Nanobody binding to a DUF2794 domain-containing protein from Alphaproteobacteria

Target: MQTVSPTARPKPEPVMWTRRELDTILRVYGRFVAQGEWKDYAIDGLRTEAVFSIFRRHSEMPMFSVIKTPADANRQGQFKVVSVSGQILKRGHDLTQVMTVFDKKKFRVID

Starting nanobody, numbered sequentially like the target: QVQLVETGGGLVQAGGSLRLSCAASGSLSSLLAAGWFRQAPGKEREFVATIFVSIGITYYADSVKGRFTISRDNGKNMVYLQMHSLKPEDTAIYYCAAAGYTGRSSPGEYDYWGQGTQVTVSS

Predicted starting complex, target first:
């Protein structure tokens, strides 16, 4: 059990998606929802990253996660898409380009 | 802090139509998503429809596809559910719900909920 001292330094603000970033994700997400492929989502702001989780069915593990990690912006890029297995499917500096990973034919039959 | 108030429920015969309205007490455009859920007596609350407010993308439960349409009017801070071809199985309390920039579309996961409006479809 951990205790927090009254003099502990302030916690950093969580990493959040911007409205523009969410709109970019949702344009892709909406296409797959319309086709019946994706049933649920979750949006989390964490200390080091923002996460948009994509679910095939309610109450399952996420099938994919779209992740923004600002600390990686000066490296391989702050955006990535990760599979349920933890495999990075695409990463980069431009969220629109990273989201094109879902334009590949294989995502219609991954299940 | 967003308050949601539903109107438009009532009694309707099978095959009929109703339009539900949901008024939001703040700017609707400050929300990520708004939606409708329903709960029939003795059943768990279930998802009906969602709209992502900024881009207008919609999605629906399989049981209502083709019969129900969700829409919004950001200027009036309103979300609507137009229901056609109603069946006795659609009888339920319908709840308007909305999510901020964190949340989940699963039943019970939205941040803000209205008090509900009864829809009763007679056979």
């Amino acid at each position: 059990m951990q205790t927090v001292s009254p003099t502990a330094r302030p916690k950093p603000e969580p990493v959040m998606w911007t409205r523009r970033e969410l709109d970019t994700i949702l344009r892709v997400y909406g296409r797959f929802v319309a086709q019946g492929e994706w049933k649920d989502y979750a949006i989390d702001g964490l200390r080091t990253e923002a996460v948009f989780s994509i679910f095939r069915r309610h109450s399952e593990m996420p099938m994919f996660s779209v992740i923004k990690t600002p600390a990686d912006a000066n490296r391989q890029g702050q955006f990535k898409v990760v599979s349920v297995s933890g495999q990075i499917l695409k990463r980069g500096h431009d969220l629109t380009q990273v989201m094109t990973v879902f334009d590949k034919k294989k995502f219609r039959v991954i299940d | 802090q967003v308050q949601l108030v539903e109107t438009g429920g009532g009694l309707v015969q099978a095959g009929g139509s109703l339009r539900l309205s949901c008024a939001a007490s703040g700017s609707l455009s400050s929300l990520l998503a708004a939606g409708w859920f329903r709960q029939a007596p003795g059943k768990e609350r279930e998802f009906v429809a969602t709209i992502f407010v900024s881009i207008g993308i919609t999605y629906y439960a399989d049981s209502v596809k083709g019969r129900f349409t969700i829409s919004r009017d950001n200027g009036k801070n309103m979300v609507y559910l137009q229901m056609h071809s109603l069946k006795p199985e659609d009888t339920a309390i319908y709840y308007c719900a909305a999510a901020g920039y964190t949340g989940r579309s699963s039943p019970g996961e939205y941040d803000y909920w209205g008090q509900g409006t009864q829809v009763t479809v007679s056979s």

All structures and binding outcomes here were computed, not measured, so experiments might tell a different story.

Round 1 swapped the nanobody's Ile55 to Val, Ala99 to Arg and Tyr101 to Met, and the result was predicted to bind better. In CDR3, the long Arg99 side chain lay against target Tyr41, which alanine had only grazed, while Met101 kept tyrosine's contacts with target Arg19 and Leu22. In CDR2, Val55 stayed on target Asp23 but traded Leu26 for Arg27. Better coverage of Tyr41 may have helped, though no swap could be credited alone. This became the reference.

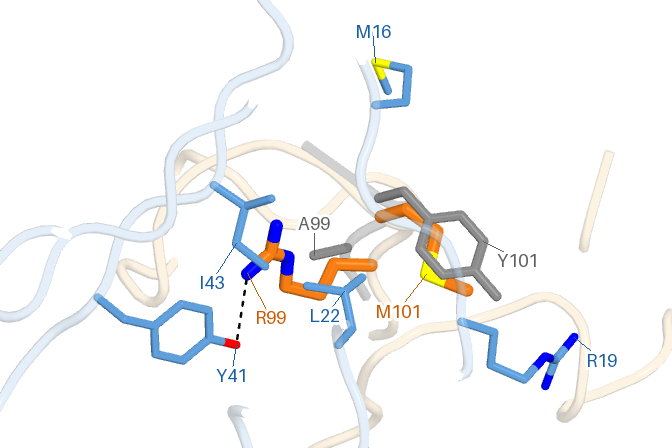
Tyr101 to Met and Ala99 to Arg near target Arg19, Leu22 and Tyr41, with old side chains gray, new ones orange and target residues blue. In every panel, a dashed line is a polar contact in that particular model; only those that persist from model to model count as bonds in the text.

Round 2 tried Ser30 to Asp, Phe52 to Leu and Tyr59 to Phe, and predicted binding was far worse. The CDR2 ring of Phe52 had spanned target Leu26, Tyr29 and Tyr41, whereas leucine reached only Leu26, making it the likeliest cause. Phe59 kept target Val33 and added Tyr29, and CDR1 position 30 remained marginal.

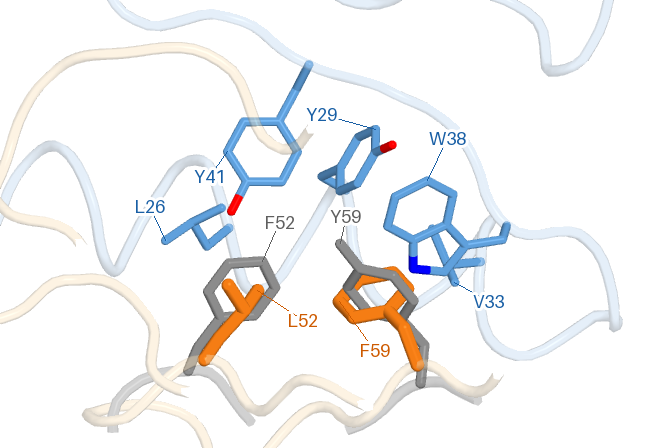
Tyr59 to Phe and Phe52 to Leu beside target Leu26, Tyr29, Val33 and Tyr41.

With Tyr59 to Phe, Thr102 to Val and Ser105 to Ala, round 3 was predicted to bind worse. Phe59 and Val102 preserved contacts with target Val33 and Met16, respectively. In CDR3, Ala105 kept the backbone pairing with target Tyr41 but lost serine's hydrogen bonds to Asp40 and the Tyr41 backbone, suggesting that the hydroxyl mattered.

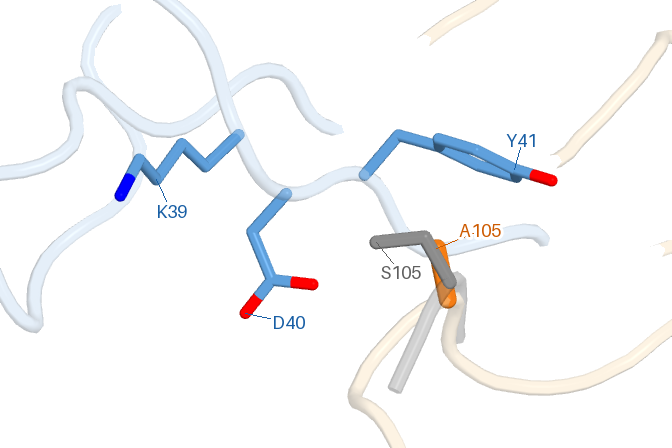
Ser105 to Ala beside target Asp40 and Tyr41.

Round 4 combined Phe52 to Tyr, Ile57 to Val and Ser105 to Arg, and was expected to bind far worse. No reliable binding arrangement emerged, so there were no new contacts to compare. A hydroxyl crowding the Phe52 site, a shorter side chain over target Arg27 and Gly30, or a bulky replacement for Ser105 could each have contributed.

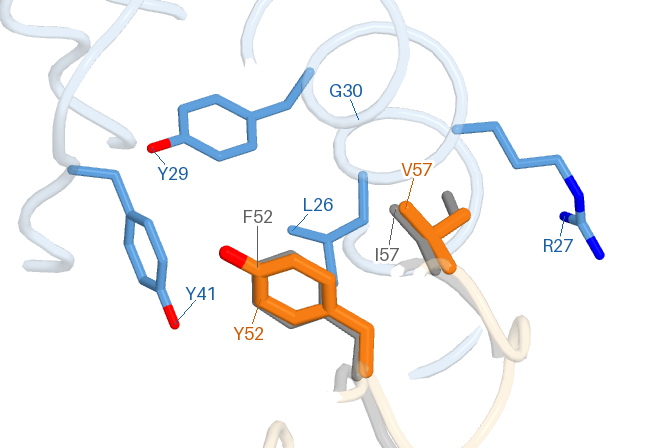
Phe52 to Tyr and Ile57 to Val with target Leu26, Arg27, Tyr29, Gly30 and Tyr41.

Ser30 to Arg, Thr102 to His and Ser105 to Tyr left predicted binding about the same in round 5. The nanobody shifted, and Tyr105 paired with the backbone of target Ile43 instead of Tyr41, displacing Gly103 as its partner. Arg99 took over the salt bridge to target Asp40 from Arg104, while Arg30 and His102 made little contact. Gains and losses apparently balanced, and the reference stayed.

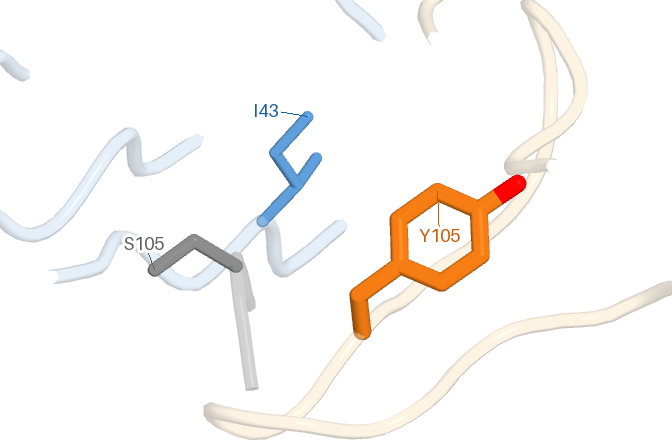
Ser105 to Tyr near target Ile43, with the old binder laid onto the new pose.

In round 6, Ile57 to Leu, Arg99 to Asp and Gly108 to Asp gave far worse predicted binding. Leu57 kept target Gly30 but lost Arg27, Asp99 fell away from target Tyr41, and CDR3 position 108 stayed off the interface. The nanobody's Arg104 also switched from target Asp40 to Asp44, so the added negative charges may have rearranged the loop.

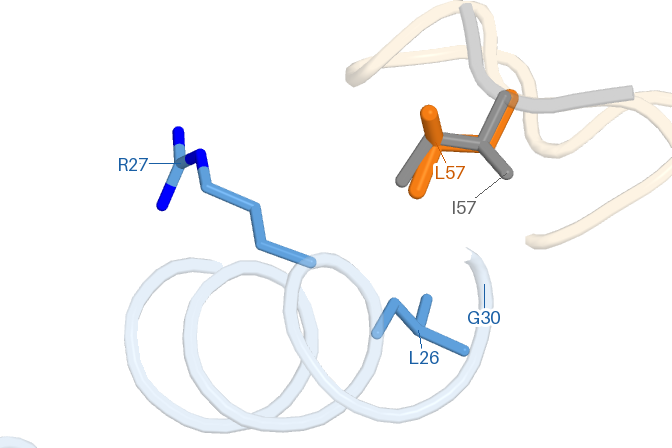
Ile57 to Leu beside target Arg27 and Gly30.

Round 7 changed only Ile57 to Pro, which was predicted to bind worse. Proline still touched target Gly30 but not Arg27. Isoleucine probably suited this CDR2 site because it could cover both the exposed helix surface at glycine and the nonpolar stem of arginine.

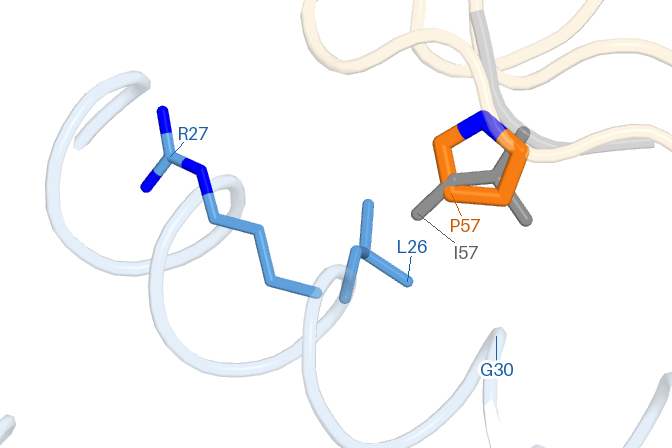
Ile57 to Pro beside target Arg27 and Gly30.

Far worse binding was predicted for round 8, which made Ser29 to Ala, Phe52 to Leu and Met101 to Leu. Ala29 in CDR1 kept its hydrogen bond to target Arg19, since that bond used the backbone. Leu52 again missed target Tyr29 and Tyr41, and Leu101 only skimmed Arg19 and Leu22. Both leucines seemed to lack the reach of the residues they replaced.

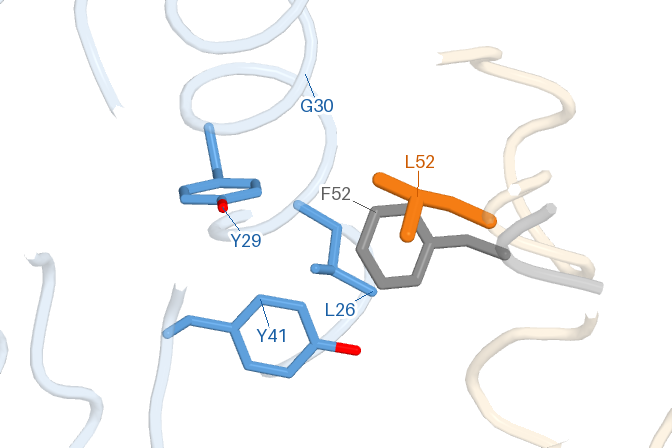
Phe52 to Leu among target Leu26, Tyr29 and Tyr41.

Round 9 brought Leu31 to Phe, Arg99 to Asp and Gly108 to Asp, and the design was modelled to bind worse. Positions 31 and 108 had no lasting target contact before or after. Asp99 hydrogen bonded to target Tyr41 rather than resting on it, and the nanobody's Ser105 lost its side-chain hydrogen bonds. The new bond seemingly did not repay those losses.

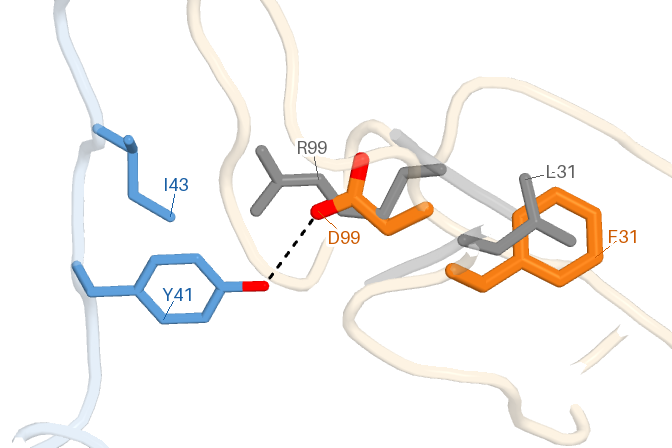
Arg99 to Asp and Leu31 to Phe with target Tyr41 and Ile43.

Val55 to Asp, alone in round 10, made predicted binding far worse. The complex no longer had a dependable pose. Valine had sat against target Asp23 and Arg27, and aspartate probably gave up that nonpolar contact while repelling Asp23, despite the positive charge nearby.

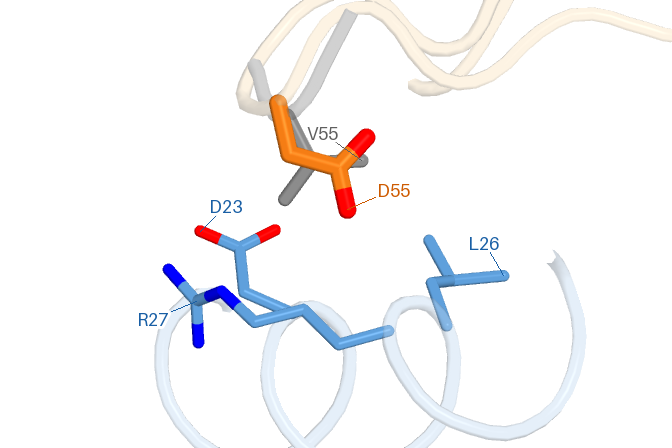
Val55 to Asp near target Asp23 and Arg27, with the variant laid onto the earlier design's pose.

Round 11 swapped Arg99 to Lys and was predicted to bind better. Lysine lay against target Tyr41 as arginine had, and the nanobody's Leu32 now met that ring too. The slimmer side chain may have left room for Leu32 while keeping the positive charge. This became the reference.

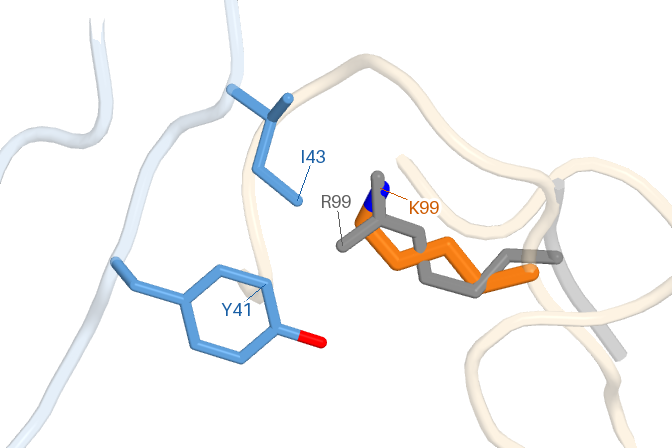
Arg99 to Lys near target Tyr41 and Ile43.

For round 12, Ser105 to Asp led to worse predicted binding. Serine's hydrogen bonds to target Asp40 and Tyr41 disappeared, and the nanobody's Lys99 also left Tyr41. Aspartate's side chain cannot normally donate a hydrogen bond, and its charge probably pushed it away from Asp40.

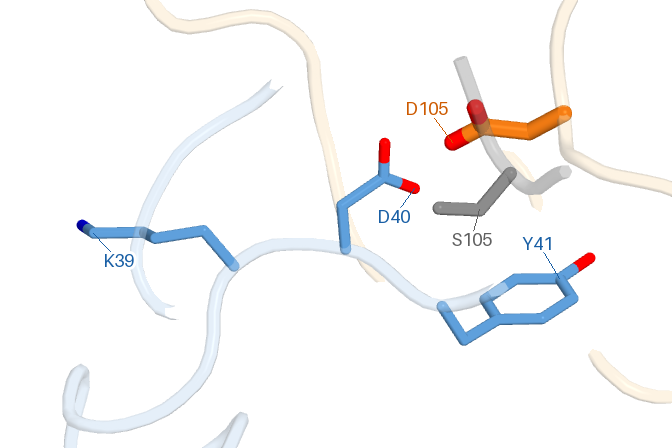
Ser105 to Asp beside target Asp40 and Tyr41.

Leu32 to Gln, in round 13, was predicted to bind far worse. This CDR1 leucine had nestled among target Leu22, Leu26 and Tyr41, and with glutamine no convincing complex formed. Burying a polar amide in that hydrophobic patch was likely too costly.

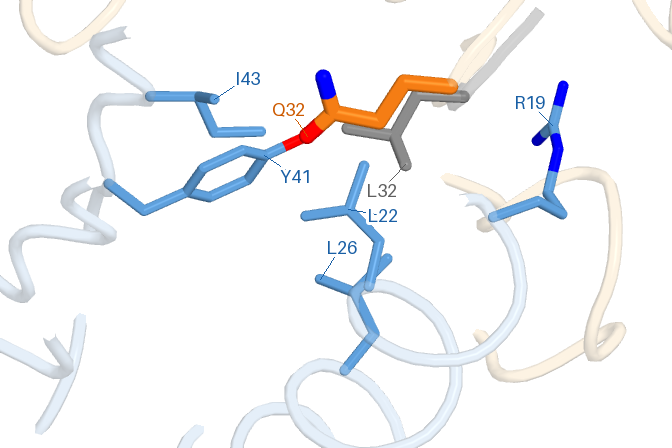
Leu32 to Gln among target Leu22, Leu26 and Tyr41.

Round 14 tested Arg104 to Ile, with far worse computed binding. From CDR3, arginine had formed a salt bridge with target Asp40, lain across Ala42 and Phe55, and hydrogen bonded to the Ser59 backbone. Isoleucine touched only target Asp44, the nanobody shifted, and its Gly103 lost the backbone pairing with target Ile43. Arginine's length and charge both appeared useful in anchoring the loop.

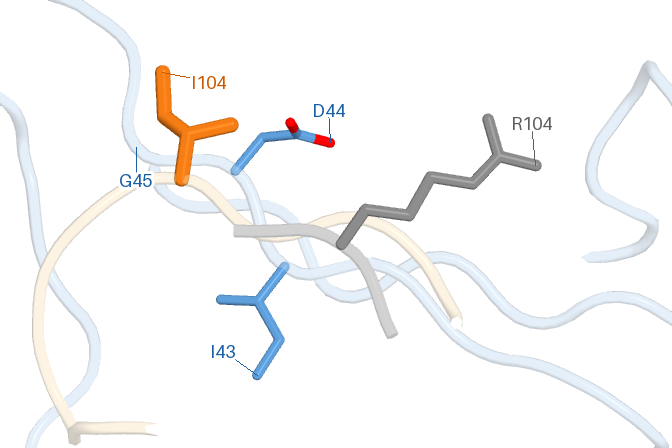
Arg104 to Ile near target Ile43 and Asp44, with the old binder laid onto the new pose.

Round 15 made Thr58 to Ser, and predicted binding was better. Threonine had no stable target contact from this CDR2 position, and serine merely brushed target Ala34, so the contacts did not explain the gain. This became the reference.

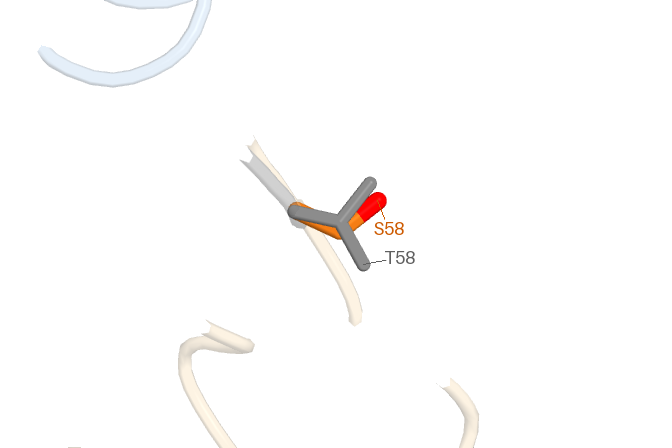
Thr58 to Ser, with no target residue close enough to be drawn.

Round 16 combined Leu31 to Phe, Lys99 to Glu and Met101 to Pro, and was predicted to bind far worse. Phe31 kept a backbone hydrogen bond to target Arg19, and Glu99 stayed on target Tyr41 and added a hydrogen bond. Pro101, however, scarcely reached target Arg19 and Leu22, and the nanobody's Gly103 lost its pairing with target Ile43. Proline's rigidity or the reversed charge could have been responsible.

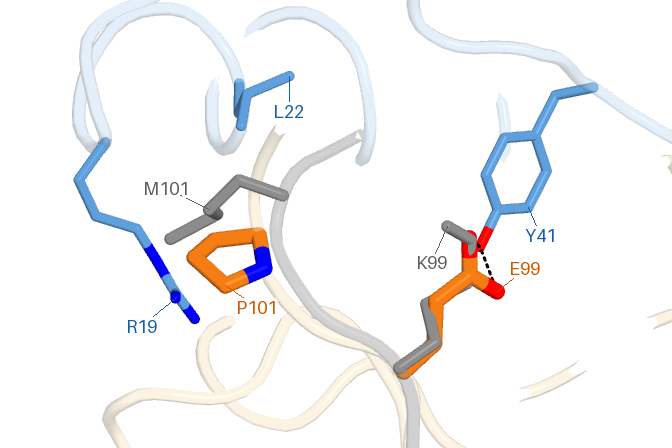
Met101 to Pro and Lys99 to Glu with target Arg19, Leu22 and Tyr41.

The best design was the round 15 reference, carrying Val55, Ser58, Lys99 and Met101. It was predicted to bind far better than the start, with moderate confidence in the interface.

Final nanobody: QVQLVETGGGLVQAGGSLRLSCAASGSLSSLLAAGWFRQAPGKEREFVATIFVSVGISYYADSVKGRFTISRDNGKNMVYLQMHSLKPEDTAIYYCAAKGMTGRSSPGEYDYWGQGTQVTVSS

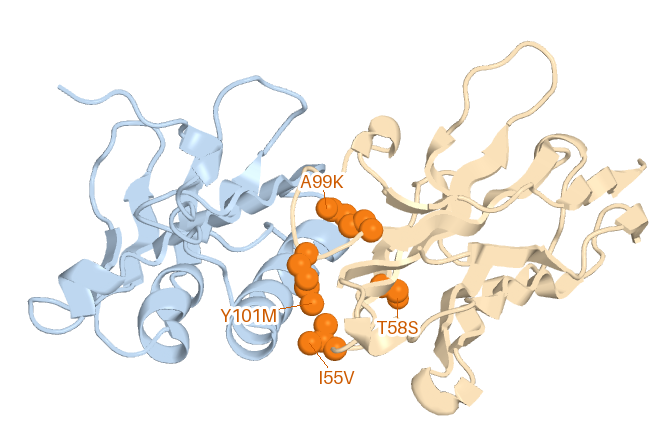
The final complex, target pale blue and nanobody pale orange, with side chains that differ from the start as orange spheres.

The predictions favor a binder that covers the target's hydrophobic patch of Leu22, Leu26, Tyr29 and Tyr41, using leucine at nanobody position 32, phenylalanine at 52 and lysine at 99. Along the target's helix, they favor a long, flexible residue at 101 against Arg19 and Leu22, and branched nonpolar residues at 55 and 57 against Asp23, Arg27 and Gly30. Along its strand, they favor backbone pairing from Gly103 and Ser105, with Arg104 and the Ser105 hydroxyl engaging Asp40. They argue against glutamine at 32, aspartate at 55 or 105, proline at 57 and isoleucine at 104. On evidence from combined swaps only, leucine at 52, acids at 99 and shorter residues at 101 also look worth avoiding.